Student: How does a small protein grip a site that mixes exposed backbone, greasy side chains and a helix rich in acids? The target is a bacterial DUF4406 domain-containing protein, and the binder is a 67-residue minibinder.

Target sequence: MENKMCYICSPYRGHVEDNVAYAKELTRVALDNGYAPVTPHLYLTQVLDESNPEQRKIGMAAGIEILKQCQYILIGSRKGLSEGMLDEIEEAYDAGLIELAITKHGLEKVYKGGQDEKVF

Starting binder: MKKKIKEIFIYFRVDKSGNINIVADEKLSKSEQKFIVKFAKYLIKNKKPEDFEYTFKEMLEILKESQ

The two are predicted to dock like this:
Amino acid sequence: MENKMCYICSPYRGHVEDNVAYAKELTRVALDNGYAPVTPHLYLTQVLDESNPEQRKIGMAAGIEILKQCQYILIGSRKGLSEGMLDEIEEAYDAGLIELAITKHGLEKVYKGGQDEKVF
Amino acid sequence: MKKKIKEIFIYFRVDKSGNINIVADEKLSKSEQKFIVKFAKYLIKNKKPEDFEYTFKEMLEILKESQ
Repeated sequence: MENKMCYICSPYRGHVEDNVAYAKELTRVALDNGYAPVTPHLYLTQVLDESNPEQRKIGMAAGIEILKQCQYILIGSRKGLSEGMLDEIEEAYDAGLIELAITKHGLEKVYKGGQDEKVF
Repeated sequence: MKKKIKEIFIYFRVDKSGNINIVADEKLSKSEQKFIVKFAKYLIKNKKPEDFEYTFKEMLEILKESQ
């Protein structure tokens, strides 16, 4: 059975409302392209307090364990990359996840970076 | 006559929120991207928000000296 799980890597902290909307947008793009998106900060933050350092650590650790079960990663770099996103990207590369990029034709696998000069 | 290899420049912009944008002169391999992620984490931890431009050689030297 093909693993279609796609980790949605996007920022949460900072402008939370805008970041949640962006994460929902990315999640919908993955769905529309036949992937099974996993976007932990859309739901883990409902049961964890991100302002509590210990609870943030729990959330990040859980997110990394979920990421390791995915085959794909979709990196939402529109607002740049946060430190947490860099940790997730590094782990995704170590675990061999395949990066997907948004194109005019939907989602495509990326084997080399640098889309319109942006690396991510 | 000896021809020089083209140097690839990587541009980093750390904004005041601590987020980083990364741009390159050329498309990069996955191994190059993986190295750039490592360097970006270094920049966020050790530098103030500003713009930086590096070659791979420069980034390697900086990481080596920081250890």

Tutor: The starting design lays its second strand along the target's loops, hydrogen bonding to the backbone of Leu81, Glu117 and Val119. Its first helix rests against the target helix running from Glu83 to Asp94. All structures and binding outcomes here are computed predictions, with no measurement behind them.

Student: Take Asn19Phe with Asn21Gln, on that binder strand. Asn19 hydrogen bonds to the backbone of the target's Lys79 and lies against Gly80, Leu81 and Ser82, while Asn21 only grazes the target.

Tutor: Predicted affinity increases, making this the best design so far. Phe19 gives up the hydrogen bond but keeps the other neighbors and reaches the target's Pro11, while Gln21 rests on Lys118. Covering nonpolar surface with a ring plausibly helps, though this variant cannot separate the mutations.

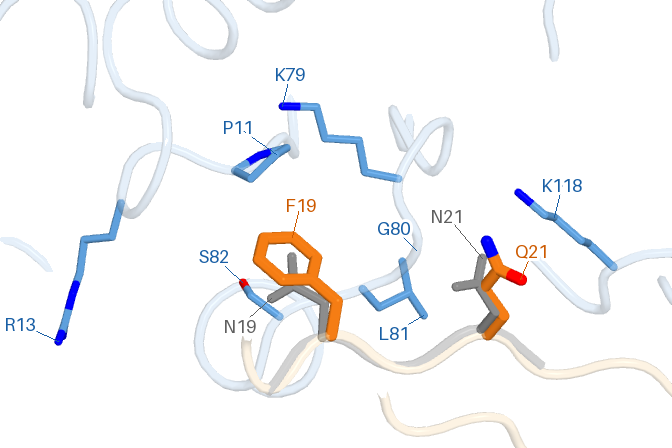
Asn19Phe and Asn21Gln near the target's Pro11, Leu81 and Lys118, with old side chains gray, new ones orange and target residues blue. In every panel, a dashed line is a polar contact in that particular model; the discussion ignores those that don't recur across predictions.

Student: What about Glu26His, in the binder loop after the strand? Glu26 shares a backbone hydrogen bond with the target's Gln115.

Tutor: The variant is expected to be a much weaker binder, and it cannot be placed reliably on the target. Histidine could make the same backbone bond, so that contact does not explain the loss.

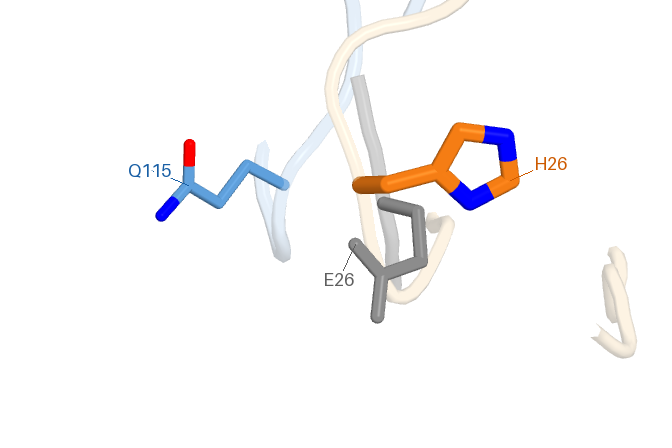
Glu26His near the target's Gln115, with the variant overlaid on the earlier pose.

Student: And Glu26Met, Lys27Phe and Leu28Ala together? Beyond Glu26's bond, Lys27 touches the target's Lys112 and Gln115, and Leu28 bonds to the Gly113 backbone and leans on Val119.

Tutor: Predicted affinity decreases sharply, with no trustworthy bound arrangement. Alanine would cover less of Val119, and the loop may change shape, but no single mutation can be blamed.

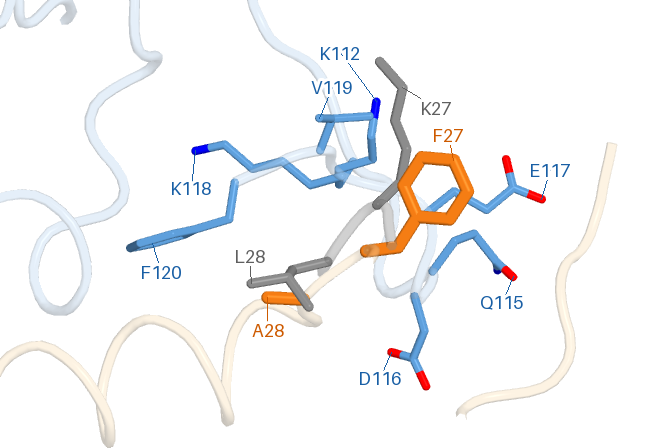
Lys27Phe and Leu28Ala near the target's Lys112, Gln115 and Val119.

Student: Suppose we combine Phe19Met, Ile20Leu and Lys27Phe. Phe19 covers the patch by Pro11, Ile20 pairs backbones with Leu81 and nestles against it, and Lys27 meets Lys112 and Gln115.

Tutor: That is computed to be very unfavorable, and the binder's position is uncertain. Leucine suits strands less than isoleucine does, but Lys27Phe, shared with the previous variant, is also a suspect.

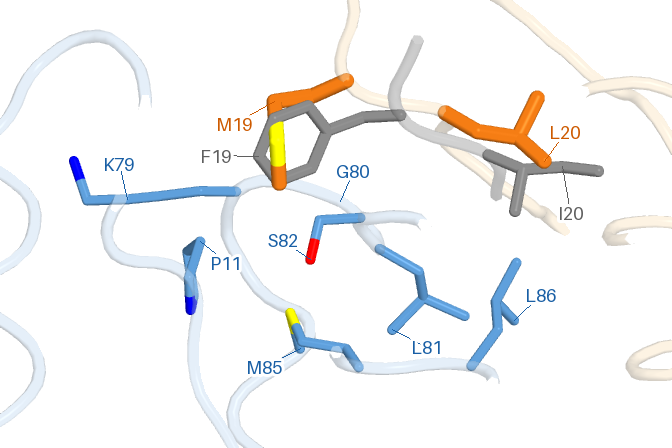
Phe19Met and Ile20Leu near the target's Pro11, Leu81 and Leu86.

Student: What does Gln33Lys do on the binder helix? Gln33 hydrogen bonds to the target's Tyr93 and touches both it and Val119.

Tutor: It is expected to give a stronger binder and becomes the best design so far. Lys33 lies along Tyr93, Val119 and Phe120, forms a salt bridge with Glu99 and hydrogen bonds to the Val119 backbone. Lysine seems to suit both parts of this spot, with carbons for the nonpolar walls and a charged tip for the acid.

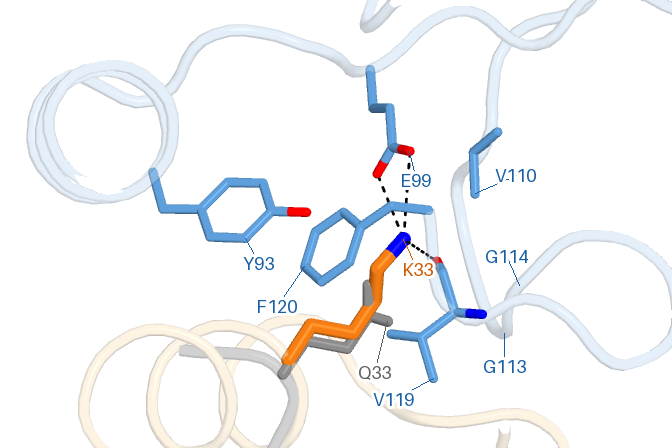
Gln33Lys among the target's Tyr93, Glu99, Val119 and Phe120.

Student: Then consider Leu28Gln, Lys33Asn and Val37Met. Leu28 holds Gly113 and Val119, Lys33 makes those new contacts, and Val37 sits against the target's Leu86, Glu90 and Phe120.

Tutor: Predicted affinity decreases greatly. Gln28 has no lasting contact, Asn33 keeps only Tyr93, and Met37 meets Ile89. The binder shifts, and its Ile22 leaves Val119 and Phe120. Together the mutations appear to loosen the hold on the target's tail.

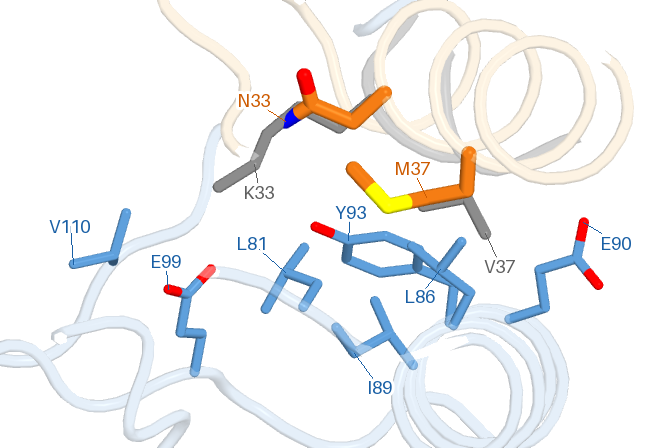
Lys33Asn and Val37Met near the target's Leu86, Ile89, Tyr93 and Glu99.

Student: How about Asp25Glu? This binder loop residue has no persistent partner on the target.

Tutor: Predicted affinity is essentially unchanged, so Asp25 stays. Glu25 finds no partner either, and the charge is the same.

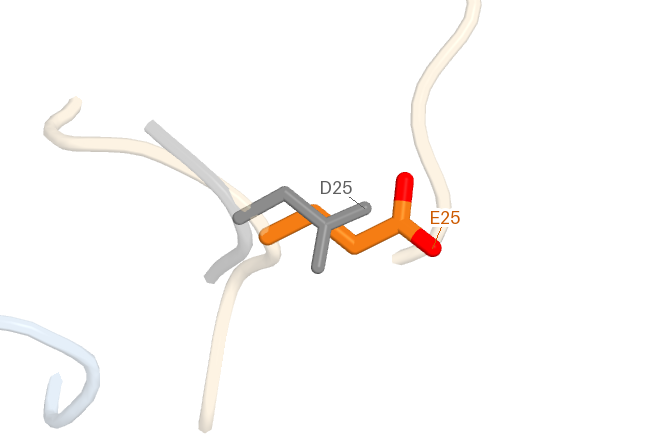
Asp25Glu, with no target residue near enough to show.

Student: And Ser17Asp, at another binder loop position without a stable contact?

Tutor: The mutation is computed to be neutral and is not kept. Asp17 also stays clear of the target, so its charge probably remains in water.

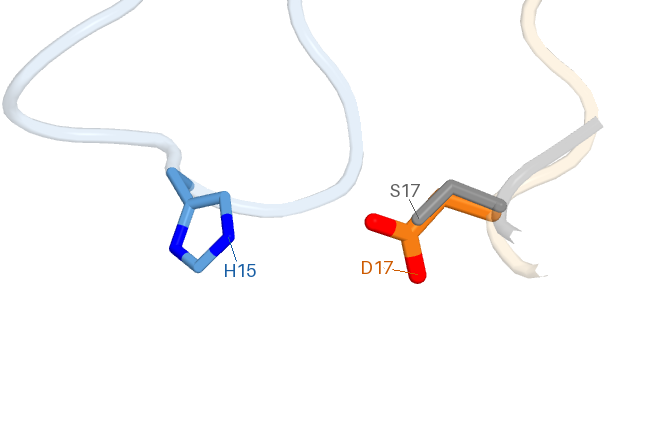
Ser17Asp near the target's His15.

Student: What of Lys30Gln, early in the binder helix? Lys30 rests on the target's Tyr93 and hydrogen bonds to the Leu97 backbone.

Tutor: Expected binding is about the same, and Lys30 remains. Gln30 keeps Tyr93 without the hydrogen bond, suggesting that the bond and the charge add little.

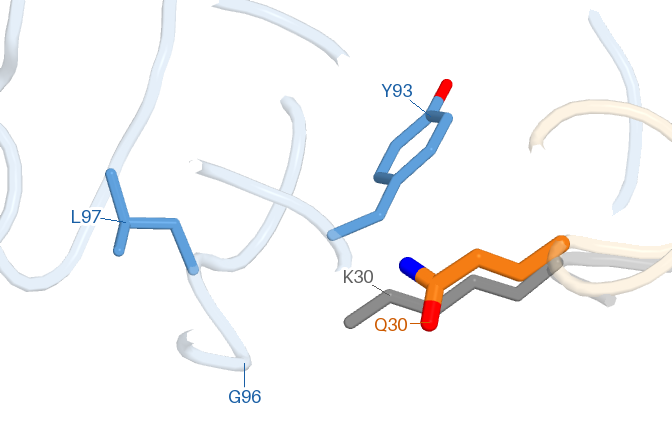
Lys30Gln beside the target's Tyr93 and Leu97.

Student: Now Val23Thr, Lys30Leu and Ile44Leu. Val23 touches the target's Glu117, Lys30 has Tyr93 and Leu97, and Ile44 touches Glu83.

Tutor: The combination is computed to be favorable and is now the best design so far. Thr23, Leu30 and Leu44 rest on Glu117, Tyr93 and Glu83 respectively. With no new partners, the contacts leave the gain unexplained. Leucine may suit the tyrosine ring and the binder's helix, but the credit belongs to the group.

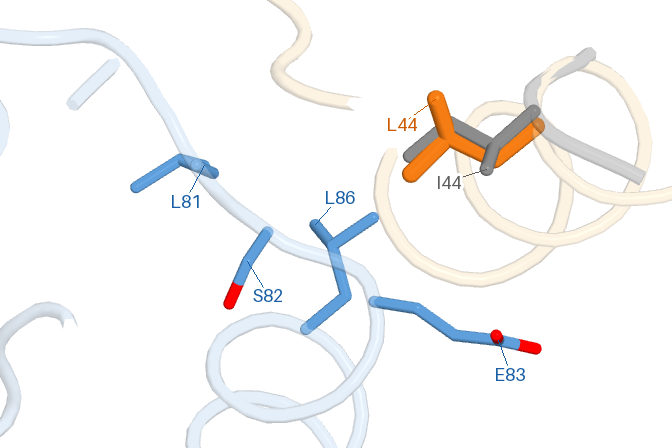
Ile44Leu near the target's Glu83 and Leu86.

Student: What happens with Ile8Ala and Lys33Glu? The binder's Ile8 has no regular target contact, while Lys33 reaches Tyr93, Glu99, Val119 and Phe120.

Tutor: A weaker binder is expected. Glu33 hydrogen bonds to Tyr93 and pairs with the target's Lys112, but loses the other partners. The binder's Leu30 gains Lys112, while Ile22 loses Phe120 and Leu28 loses Val119. Repulsion from Glu99 is a likely cause, though Ala8 could also disturb the binder's fold.

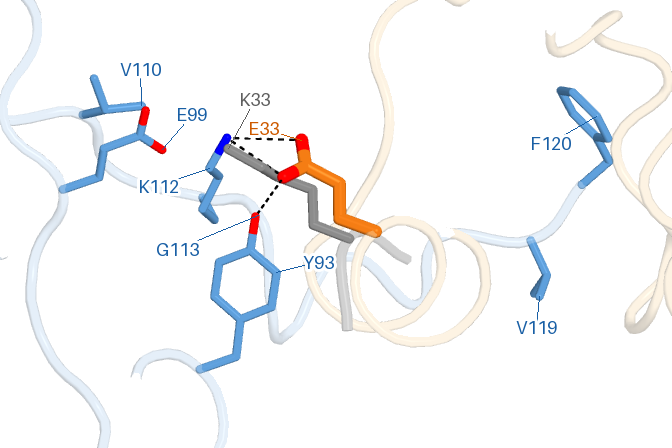
Lys33Glu near the target's Tyr93, Glu99 and Lys112.

Student: And Ile20Val with Ile36Glu? Ile20 pairs with the target's Leu81, and Ile36 just brushes Phe120.

Tutor: Predicted affinity decreases. Val20 retains the Leu81 contacts, and Glu36 engages nothing. The binder moves, bringing its Val37 to Tyr93 and pulling its Ile22 off Val119 and Phe120. A charge beside this nonpolar cluster may be costly, as may the smaller valine.

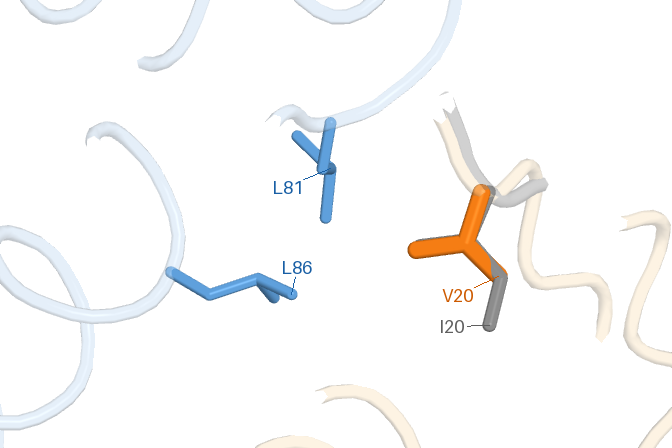
Ile20Val beside the target's Leu81 and Leu86.

Student: What about Lys27Pro? In the best design so far, Lys27 touches the target's Gly113.

Tutor: Predicted affinity hardly moves, so lysine stays. Pro27 touches Lys112 instead. The loop apparently tolerates a rigid, uncharged residue here.

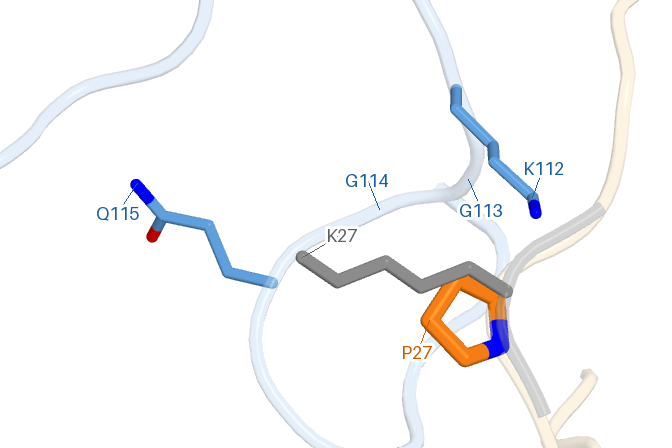
Lys27Pro near the target's Lys112 and Gly113.

Student: And Phe19Ile alone, where the ring covers the target's Pro11, Gly80, Leu81 and Ser82?

Tutor: It is expected to bind about equally well, and Phe19 is retained. Ile19 misses Pro11 but keeps the rest, so nonpolar bulk may matter more than the ring itself.

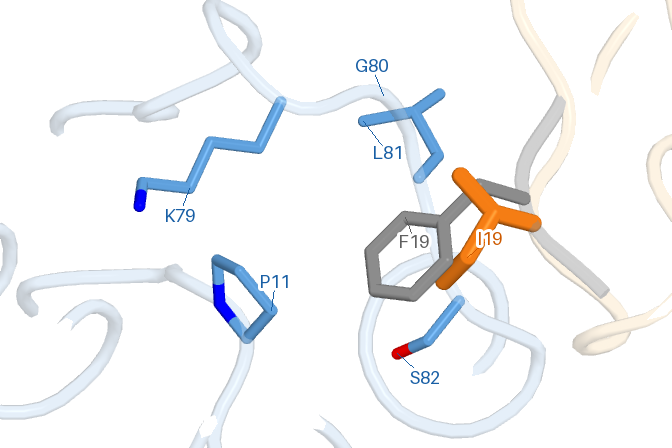
Phe19Ile near the target's Pro11, Gly80, Leu81 and Ser82.

Student: Consider Leu28Tyr with Lys41Tyr. Leu28 holds Gly113 and Val119, while Lys41 lies on the target's Leu86 and forms salt bridges with Asp87 and Glu90.

Tutor: The pair is computed to be strongly unfavorable, with no dependable placement. Tyrosine cannot replace those salt bridges and may crowd the loop at position 28; either could be responsible.

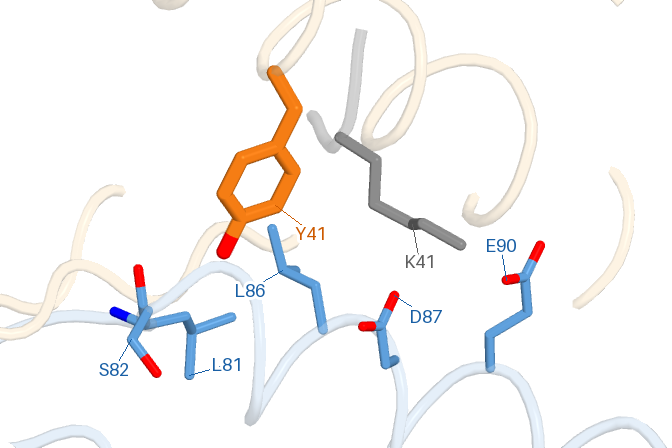
Lys41Tyr near the target's Leu86, Asp87 and Glu90, with the variant overlaid on the earlier pose.

Student: How do Gly18Ala and Lys34Arg fare? The binder's Gly18 skims the target's Arg13, Leu81, Ser82 and Glu83, and Lys34 rests on Tyr93.

Tutor: Predicted affinity decreases steeply. Arg34 keeps Tyr93 and adds a salt bridge with Asp94, while Ala18 still skims Leu81 through Glu83. These contacts do not account for the drop.

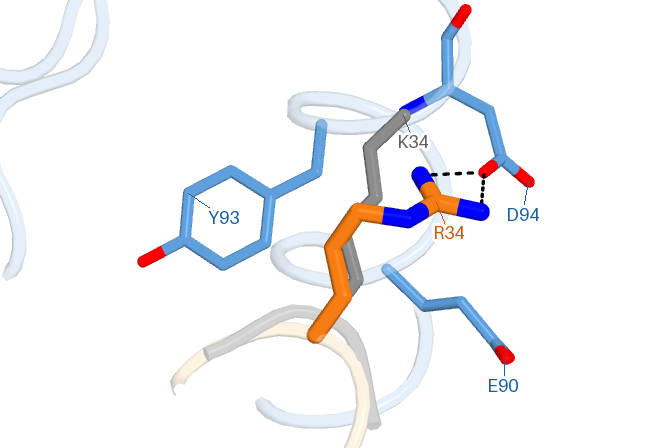
Lys34Arg near the target's Glu90, Tyr93 and Asp94.

Student: What about Gly18Trp alone, at that same lightly touching position?

Tutor: A far weaker binder is expected, although Trp18 still brushes Leu81 through Glu83. Glycine may allow a backbone shape at the start of the strand that other residues resist, which could explain the alanine variant too.

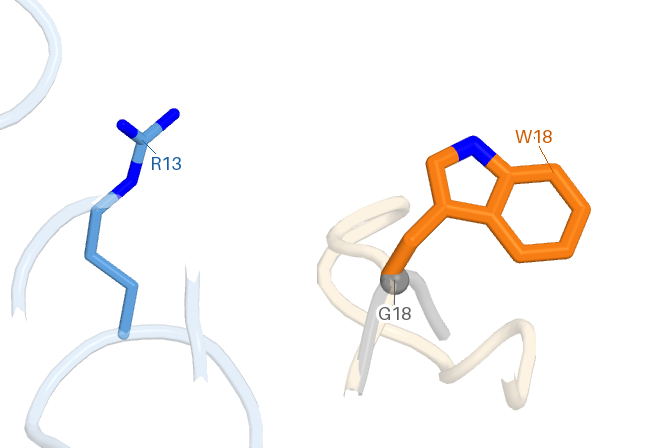
Gly18Trp near the target's Arg13.

Student: And Gly18Glu, Leu28Ile and Leu44Ala? Gly18 skims the target, Leu28 holds Gly113 and Val119, and Leu44 touches Glu83.

Tutor: This is computed to be unfavorable. Glu18 only grazes Leu81, Ile28 preserves the leucine's contacts, and Ala44 loses Glu83. The binder's Ile20, Leu30 and Val37 also stop packing against Leu81, Tyr93 and Leu86 respectively. Losing glycine may again contribute, but the mutations cannot be disentangled.

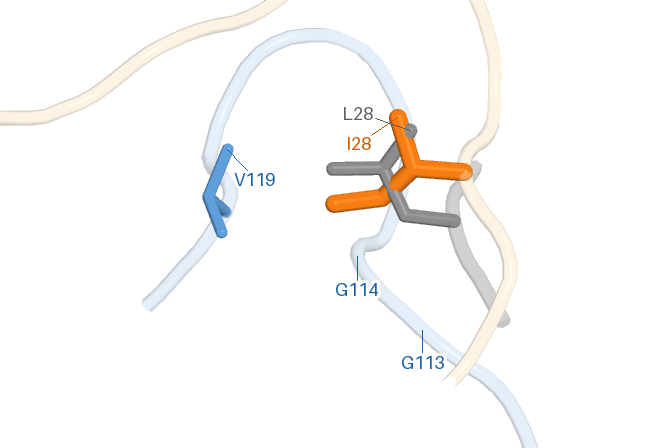
Leu28Ile beside the target's Gly113, Gly114 and Val119.

Student: What if Gln21Asn restores the original residue? Gln21 now only brushes the target's Arg78, Lys79 and Gly80.

Tutor: Predicted affinity holds level, so Gln21 stays. Asn21 remains peripheral, and small contact gains at the binder's Lys27 and Lys33 bring no clear benefit. This hints that Phe19 supplied the earlier gain.

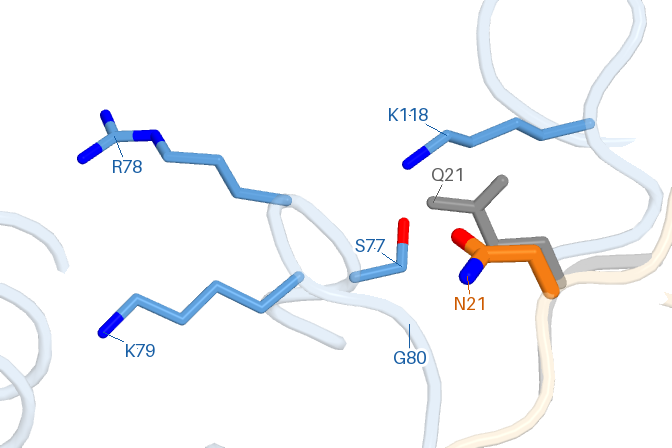
Gln21Asn near the target's Ser77, Lys79, Gly80 and Lys118.

Student: Which design is best overall?

Tutor: The one carrying Asn19Phe, Asn21Gln, Val23Thr, Lys30Leu, Gln33Lys and Ile44Leu. It is expected to be a much stronger binder than the start, and its interface is predicted with confidence.

Final binder: MKKKIKEIFIYFRVDKSGFIQITADEKLSLSEKKFIVKFAKYLLKNKKPEDFEYTFKEMLEILKESQ

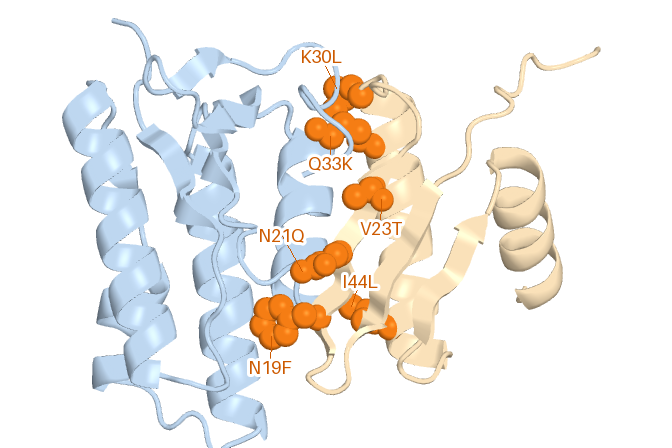
The final complex, with the target pale blue, the binder pale orange and side chains that differ from the start as orange spheres.

Student: So what does this target want from a binder?

Tutor: The predictions favor backbone pairing from binder residues Ile20, Ile22, Ala24 and Leu28 to the target's Leu81, Val119, Glu117 and Gly113. Around that, they favor nonpolar side chains: phenylalanine or isoleucine at 19 over Gly80 through Ser82, Ile22 and Leu28 against the target's tail, Val37 and Ala40 against Leu86, and Leu30 on Tyr93.

The target's acids are met by binder lysines. Lys33, reaching past Tyr93 to Glu99, has the clearest support; Lys41 pairs with Asp87 and Glu90, and Lys45 with Glu83. Positions 17, 21 and 25 tolerate the small polar changes tried.

The predictions argue against replacing the binder's Gly18 or Glu26. With less certainty, since these mutations came in groups, they also disfavor acids at 33 or 36, phenylalanine at 27, and giving up Leu28 or Lys41.